The target was a dinitrogenase iron-molybdenum cofactor biosynthesis domain-containing protein from Candidatus Woesearchaeota.

Target sequence: MRIAIPIEEDKGKESIVCTHFGQTPSWAVYDTEKEELSIKRRESVHGGGGCAAVDEIMELKPDMIFVLGMGMGAVNKFDSLGVKVRSGDFHTVGEVLDNLENLSHLENACAGHDH

Starting antibody Fv, numbered sequentially along each chain: VH: EVKLHQSGAELVNPGASVKISCKAPGYTSTGYVMEWVKQRPGHGLEWIGEILMSNGRTNYNEKFKDKATFTADTSSNTAYMQLSSLTSDDSAVYYCAKNGIKYWGQGTTVTVSS VL: DIELTQSPSSMYASLGERVTITCKASQDVFPFFNWFQQKPGKSPKTLIYHTKKLADGVPSRFSGSGSGQDYSLIISSLEFEDMGIYYCLQNWSIPVTFGGGTKLELK

Here is the predicted structure of the unmutated complex.
Amino acid sequence: MRIAIPIEEDKGKESIVCTHFGQTPSWAVYDTEKEELSIKRRESVHGGGGCAAVDEIMELKPDMIFVLGMGMGAVNKFDSLGVKVRSGDFHTVGEVLDNLENLSHLENACAGHDH
Amino acid sequence: EVKLHQSGAELVNPGASVKISCKAPGYTSTGYVMEWVKQRPGHGLEWIGEILMSNGRTNYNEKFKDKATFTADTSSNTAYMQLSSLTSDDSAVYYCAKNGIKYWGQGTTVTVSS
Amino acid sequence: DIELTQSPSSMYASLGERVTITCKASQDVFPFFNWFQQKPGKSPKTLIYHTKKLADGVPSRFSGSGSGQDYSLIISSLEFEDMGIYYCLQNWSIPVTFGGGTKLELK
Repeated sequence: MRIAIPIEEDKGKESIVCTHFGQTPSWAVYDTEKEELSIKRRESVHGGGGCAAVDEIMELKPDMIFVLGMGMGAVNKFDSLGVKVRSGDFHTVGEVLDNLENLSHLENACAGHDH
Repeated sequence: EVKLHQSGAELVNPGASVKISCKAPGYTSTGYVMEWVKQRPGHGLEWIGEILMSNGRTNYNEKFKDKATFTADTSSNTAYMQLSSLTSDDSAVYYCAKNGIKYWGQGTTVTVSS
Repeated sequence: DIELTQSPSSMYASLGERVTITCKASQDVFPFFNWFQQKPGKSPKTLIYHTKKLADGVPSRFSGSGSGQDYSLIISSLEFEDMGIYYCLQNWSIPVTFGGGTKLELK
């Protein structure tokens, strides 16, 4: 299973999770079967933004993506592609990987934001 | 080791509501998900849903979306589940669980009088 | 929903025997797979989490293995206190789902 995490720069497990999914410069990809972490620099694309980021990350064949936040349009697109979208209060790659069981599911997360 | 403490057993009338509490240790970070599970003899275990303690985000099993309501009090590290419009089918043991259902509460027995 | 098919539903075993309980998921859930034990009148006790990680305070005679859709709980040498009901669960996809249980009884 492959887990993708948007990151600011490559510091291995100390890499800081990028708060802007569509603007991320790089991806951390963790393979749970091989127990291997790899870093992929994001290639430049015209237009940028959330839709382009979805297409780019799908080339890495993720089963799950972790984000600090994501718009529902992108969440729905990942759901239609069979990719699970997870979130939580974790800010480094290491924290996310150490807390995979503590992640919330974004695909049904609408009710918790009613104020 | 995490010890989750749940509120005590409830004997309630049909049509009433009940609110179950689940307290995590005070030293526990609030960036975790609390899970809720129902167990009845002959029906196995059923996941009711989850709440992200830090911001109150919830996910409900479709079967329970009109039955259960989750809330959280971050300052006391306590999660709550309210069950509404109780029927005999709601008589069960209810568990809270943490860390991907690794740590279990002791259970709260709810008995709905017939 | 991800279905978990747990086998056997019940079994008898002798003290010192190696016991294997299996669970098959309807899709890949690795490594988001736990095993827990429940004794009569008691709350569940997690034995294995993340497929193969031993929970704190659980004897080393318990082990877990699996990948993809196929998972196993192994008791290397059965002891009297190991009687009870064993369950698997997956927490990869919501709803979280559970196996039907395996009742382990002394022969």

All structures and effects on binding described here were computed from a model's assessment of the interface, and none was measured.

## Design 1: heavy 31 and 52

With heavy Gly31Lys/Leu52Ser, in CDR-H1 and CDR-H2, predicted affinity increased greatly over the starting design. Glycine had only grazed target Asp89, Phe90 and Asn102. The long, positively charged lysine lay against Asp89 and Phe90, forming a salt bridge with the aspartate and a hydrogen bond to its backbone. Serine gave up most of leucine's contact with target Ser104, and some contacts elsewhere lapsed, including the backbone hydrogen bond between heavy Gly100 and target Glu101. The lysine offered a plausible explanation, but neither edit was tested alone. Both were carried forward, making this the incumbent, the best design so far.

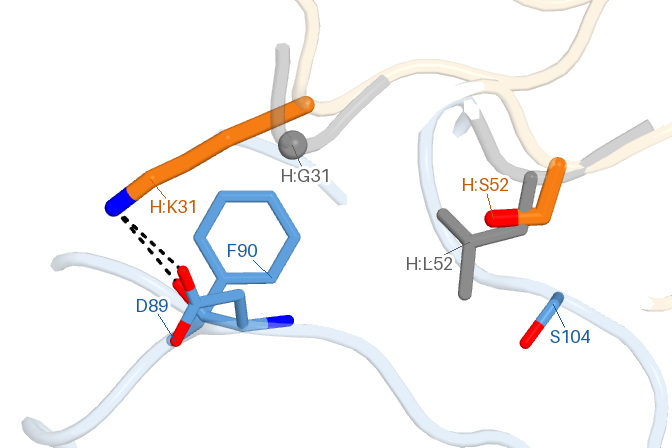
Heavy Gly31Lys/Leu52Ser near target Asp89, Phe90 and Ser104, with old side chains gray, new ones orange and target residues blue. Throughout, dashed lines are the polar contacts of just the one model drawn; the text goes by what most predictions agree on, which may be fewer bonds.

## Design 2: heavy 32

Heavy Tyr32Trp, in CDR-H1, was disfavored by the calculation. Tyrosine had rested against target Asn102, whereas tryptophan hardly met it. The larger ring may have been unable to settle in the same place, since added bulk supplies contact only when its shape fits. Tyrosine stayed.

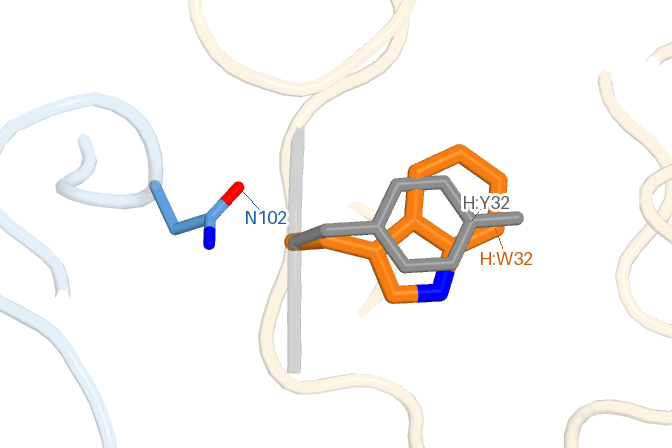
Heavy Tyr32Trp beside target Asn102.

## Design 3: light 94

Light Ile94Asp, in CDR-L3, left predicted affinity about the same. Isoleucine's nonpolar contact with target His105 became a hydrogen bond, a natural pairing for a carboxylate and an imidazole ring. Heavy Asn59 also engaged that histidine more fully, but the backbone of light Trp92 lost its hydrogen bond to target Arg86. The gains and losses may have cancelled, and the incumbent was retained.

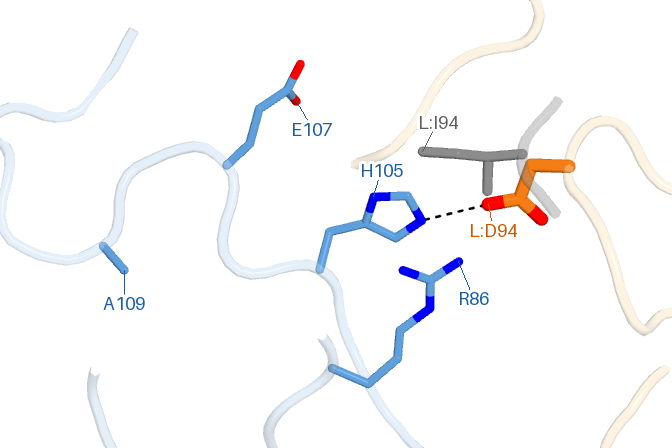
Light Ile94Asp with target Arg86, His105, Glu107 and Ala109.

## Design 4: heavy 100 and light 30

Heavy Gly100Tyr/light Phe30Thr was neither favored nor disfavored by the calculation. In CDR-H3, where glycine had only skimmed target Glu101, tyrosine lay against target Glu101 and Leu103 and made hydrogen bonds with the backbone of each. In CDR-L1, threonine lost phenylalanine's contact with target Glu33, and neighboring light Pro31 shifted from target Thr32 to Met1. One edit could have offset the other, or both could have mattered little. Neither was kept.

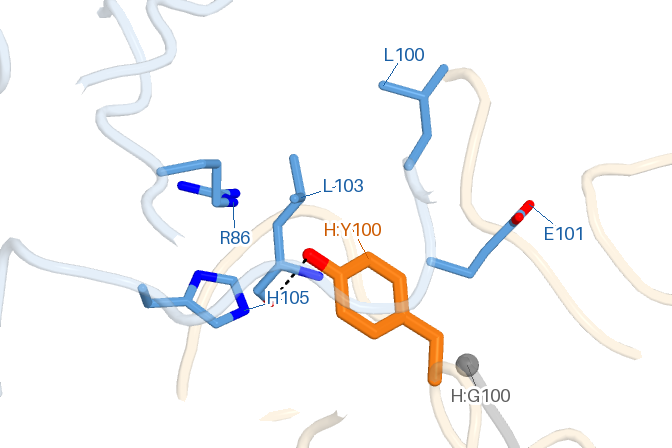
Heavy Gly100Tyr among target Arg86, Leu100, Glu101, Leu103 and His105.

## Design 5: heavy 33

Heavy Val33Ser, in CDR-H1, sharply decreased predicted affinity and was discarded. Valine had sat against target Ser104, while the smaller, polar serine made only glancing contact with that residue and target Asn102. Light Phe32 gained contact with target Met1 and Met64, and the backbone hydrogen bond from heavy Gly100 returned, without rescuing the design. This suggested that heavy position 33 needed enough nonpolar bulk to fill the space against the target loop.

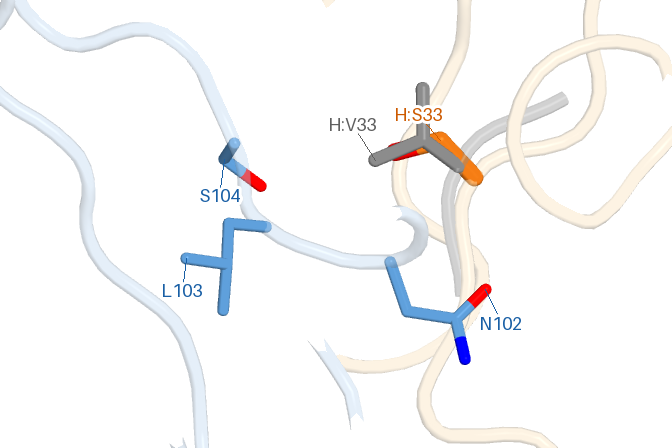
Heavy Val33Ser facing target Asn102, Leu103 and Ser104.

## Design 6: heavy 33

With heavy Val33Ile, predicted affinity was essentially unchanged. Isoleucine leaned on target Asn102 where valine had met Ser104, and a salt bridge appeared between light Lys52 and target Glu35. Read alongside the serine result, this supported a preference for a branched, nonpolar side chain, with no evident reward for the extra carbon. Valine remained.

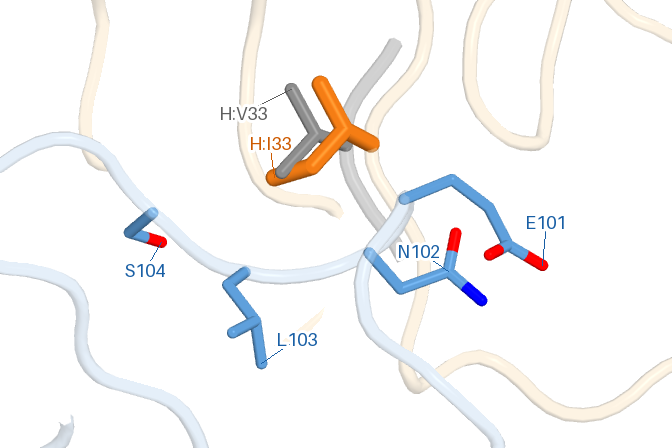
Heavy Val33Ile alongside target Glu101 through Ser104.

## Design 7: light 30

Light Phe30Tyr came out level with the incumbent in the calculation. Both rings lay against target Glu33, and the added hydroxyl found no steady hydrogen-bonding partner on the target. Heavy Gly100 regained its backbone bond to target Glu101, to no apparent benefit. A conservative edit had preserved the local contact, and it was not carried forward.

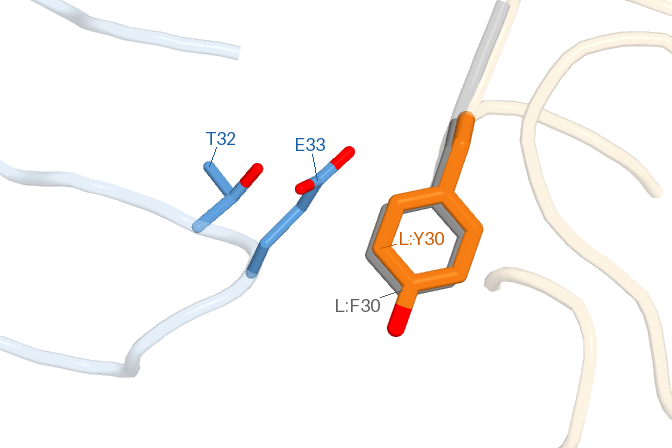
Light Phe30Tyr next to target Thr32 and Glu33.

## Design 8: heavy 99

Heavy Asn99Pro, in CDR-H3, was strongly disfavored by the calculation. Proline actually made fuller contact with target Glu101 and Asn102 than asparagine had, although light His50 no longer pressed against that glutamate. These contacts did not readily explain so large a decline. Proline restricts backbone geometry and lacks an amide hydrogen, so it may have strained the loop or removed an internal hydrogen bond. Asparagine was kept.

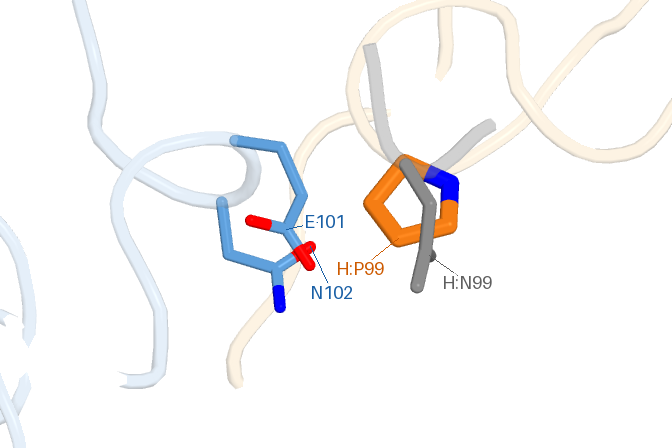
Heavy Asn99Pro with target Glu101 and Asn102.

## Design 9: heavy 100 and light 50

For heavy Gly100Ile/light His50Ser, predicted affinity decreased steeply. Isoleucine lay against target Glu101 and formed a backbone hydrogen bond with it. In CDR-L2, histidine had both rested on and hydrogen-bonded to the same glutamate, but serine made no lasting target contact. The salt bridge between heavy Lys31 and target Asp89 also disappeared. Those losses, or the stiffness of a branched residue replacing glycine, might have been responsible. The two edits could not be judged separately, and both were dropped.

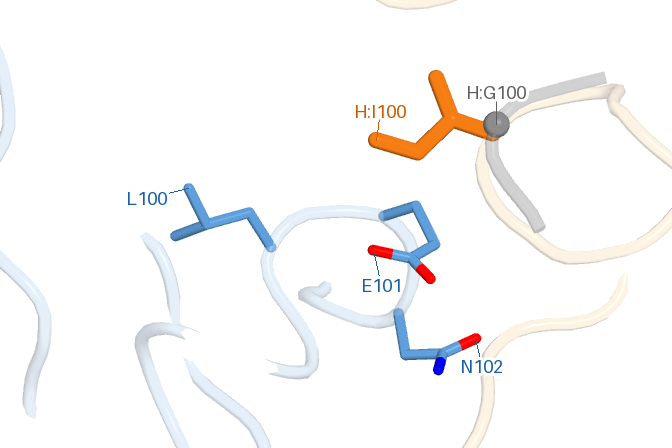
Heavy Gly100Ile near target Leu100, Glu101 and Asn102.

## Design 10: light 29

Light Val29Ala, in CDR-L1, made no appreciable difference to predicted affinity. Valine had only brushed target Met1, and alanine had no consistent target partner. Nearby, light Pro31 traded target Thr32 for Met1, and light Phe32 picked up target Met64. The loop seemed able to absorb the smaller side chain, and the incumbent stood.

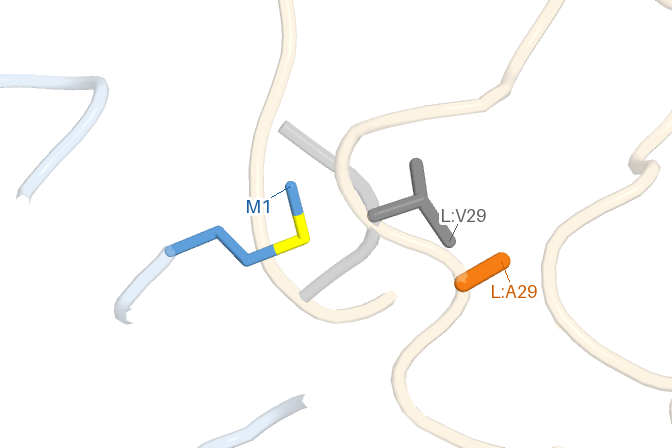
Light Val29Ala and target Met1.

## Design 11: light 50

After light His50Asn, predicted affinity held roughly steady. Asparagine kept only a faint contact with target Glu101, losing histidine's hydrogen bond and close fit. Meanwhile, light Lys52 formed a salt bridge with target Glu35, and light Phe30 reached target Thr32. Either these compensated or the histidine contacts were dispensable, so their loss alone was a doubtful explanation for design 9. The edit was not adopted.

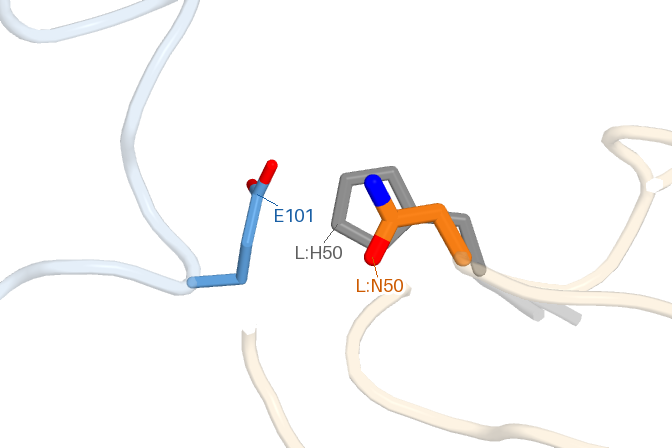
Light His50Asn opposite target Glu101.

## Design 12: light 94

Light Ile94Ser decreased predicted affinity, and isoleucine stayed. Like aspartate in design 3, serine replaced the nonpolar contact with target His105 by a hydrogen bond. Since aspartate had been tolerated, polarity alone could not account for the decline. Serine may have been too small to make up for isoleucine, and it did not bring the additional heavy Asn59 contacts seen with aspartate.

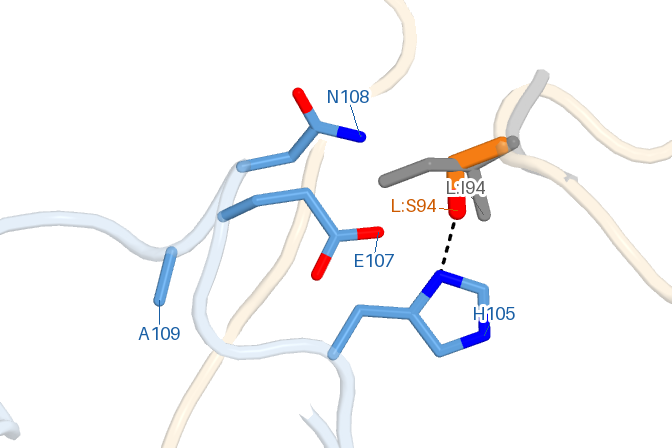
Light Ile94Ser with target His105, Glu107, Asn108 and Ala109.

## Design 13: heavy 32 and light 93

Heavy Tyr32Lys/light Ser93Thr was disfavored by the calculation by a wide margin. In the incumbent, the tyrosine lay against target Asn102, and the serine, in CDR-L3, hydrogen-bonded to target Lys84. The edited antibody could not be placed reliably on the target, so its contacts could not be interpreted. Replacing an aromatic ring with a charged chain was the more drastic chemical change, but either edit could have contributed. Neither was retained.

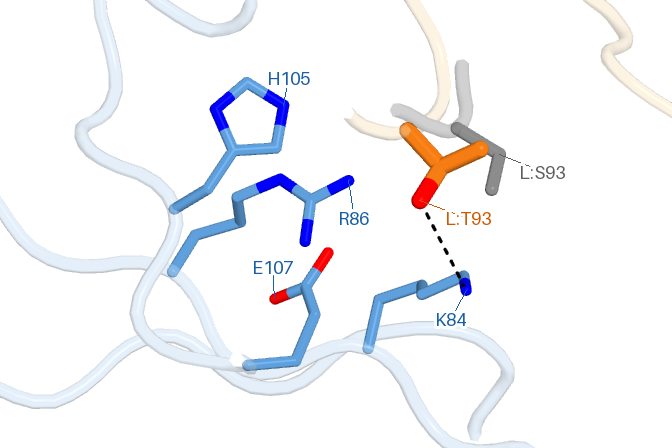
Light Ser93Thr with target Lys84, Arg86, His105 and Glu107.

## Design 14: light 30

Light Phe30Gly increased predicted affinity, and this design became the incumbent. Removing the ring ended its contact with target Glu33 and left only a light touch on target Met1. Light Phe32 settled against that methionine and light Lys52 paired with target Glu35, while light His50 eased away from target Glu101. The same salt bridge had appeared in neutral designs, so it was unlikely to be the whole cause. Threonine had also removed the ring without a gain, though alongside another edit. Glycine's small size or backbone freedom may have let CDR-L1 sit more comfortably.

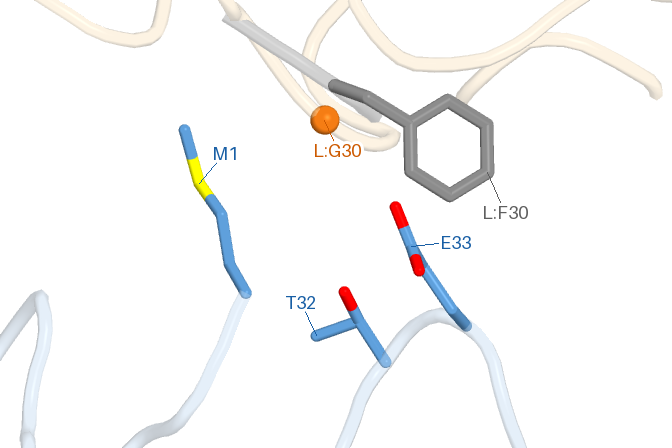
Light Phe30Gly near target Met1, Thr32 and Glu33.

## Design 15: heavy 57

Heavy Arg57Leu, in CDR-H2, was favored by the calculation and was carried into the new incumbent. Arginine had rested on target Leu106, whereas leucine made only slight contacts with target Ser104, His105, Leu106 and Ala109. The contacts therefore did not explain the gain. One possibility was that a shorter, uncharged side chain cost less to immobilize and strip of water beside this partly nonpolar patch.

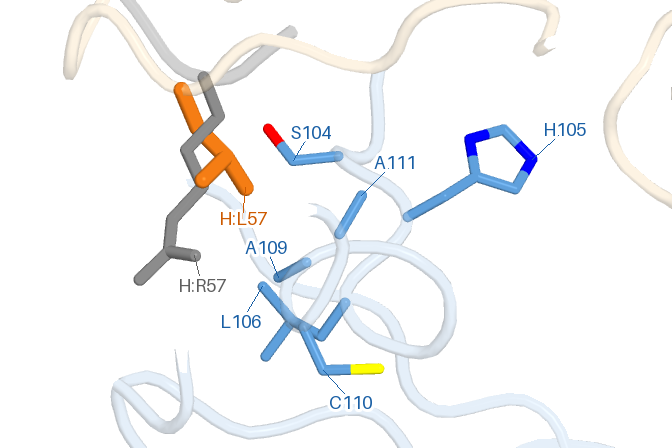
Heavy Arg57Leu beside target Ser104, His105, Leu106 and Ala109.

## Design 16: light 91

Light Asn91His, in CDR-L3, was neutral in the calculation. Asparagine had been at the edge of contact with target Glu101 and His105, and the larger histidine ring lay directly against the glutamate. It added no hydrogen bond or salt bridge, which may be why the closer contact counted for little. The incumbent was unchanged.

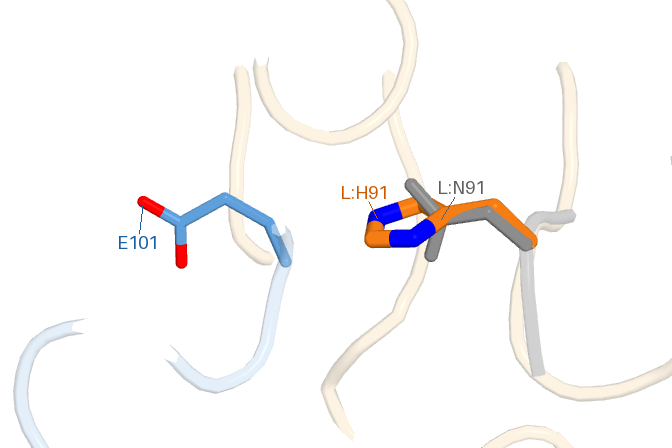
Light Asn91His next to target Glu101.

## Design 17: light 51

With light Thr51Ala, in CDR-L2, predicted affinity stayed about where it was. Neither residue made sustained contact with the target, consistent with a position that lay within a binding loop but outside the interface. Threonine was kept.

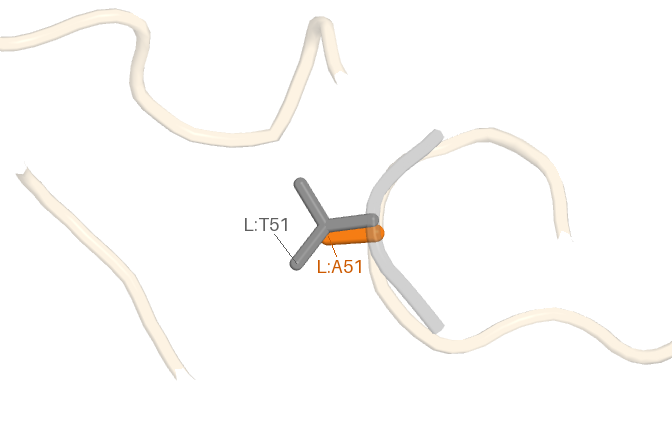
Light Thr51Ala, with no target residue close enough to be drawn.

## What the predictions favored

The best overall was design 15, which combined heavy Gly31Lys/Leu52Ser/Arg57Leu with light Phe30Gly. The calculation favored it greatly over the starting antibody, and its interface was modelled with confidence.

Final sequence: VH: EVKLHQSGAELVNPGASVKISCKAPGYTSTKYVMEWVKQRPGHGLEWIGEISMSNGLTNYNEKFKDKATFTADTSSNTAYMQLSSLTSDDSAVYYCAKNGIKYWGQGTTVTVSS VL: DIELTQSPSSMYASLGERVTITCKASQDVGPFFNWFQQKPGKSPKTLIYHTKKLADGVPSRFSGSGSGQDYSLIISSLEFEDMGIYYCLQNWSIPVTFGGGTKLELK

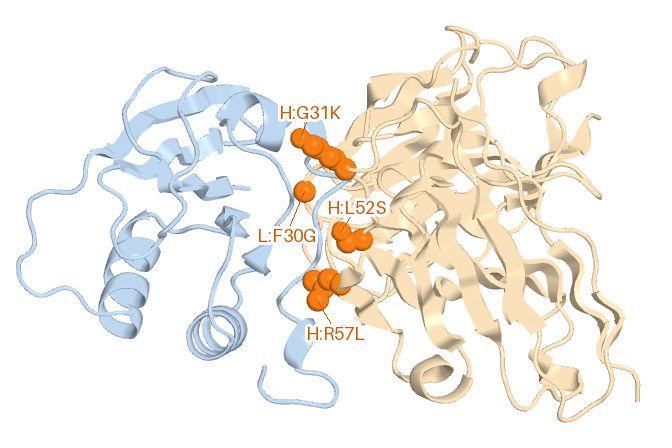
The final complex, with the target pale blue, the binder pale orange and the side chains that differ from the start as orange spheres.

On the heavy chain, the predictions favored polar partners for the target's loops. Lys31 supplied positive charge and reach at target Asp89 and Phe90, and Ser52 hydrogen-bonded to target Ser104 in the final model, although these two edits were supported only as a pair. Heavy Glu50 and Asn59 hydrogen-bonded to target His105, and the heavy Gly100 backbone to target Glu101. Leucine was preferred to arginine at heavy 57. Tyrosine at heavy 32 and valine or isoleucine at heavy 33 fared best among the residues tried, though neither position was a main contact in the final model.

On the light chain, the favored design kept aromatic Phe32 and Trp92 against the target patch around Met1 and Met64, although neither was varied. Light His50, Lys52 and Ser93 provided polar partners for target Glu101, Glu35 and Lys84, respectively, and light Ile94 covered target His105. Glycine was preferred to an aromatic ring at light 30, while asparagine at light 50 and aspartate at light 94 were tolerated.

The predictions argued against serine at heavy 33 or light 94, tryptophan at heavy 32, proline at heavy 99, and the pairs heavy Gly100Ile/light His50Ser and heavy Tyr32Lys/light Ser93Thr. Extra contact alone was a poor guide to predicted affinity. The calculation appeared to favor complementary charge near target Asp89, nonpolar bulk at heavy 33, and smaller side chains at light 30 and heavy 57.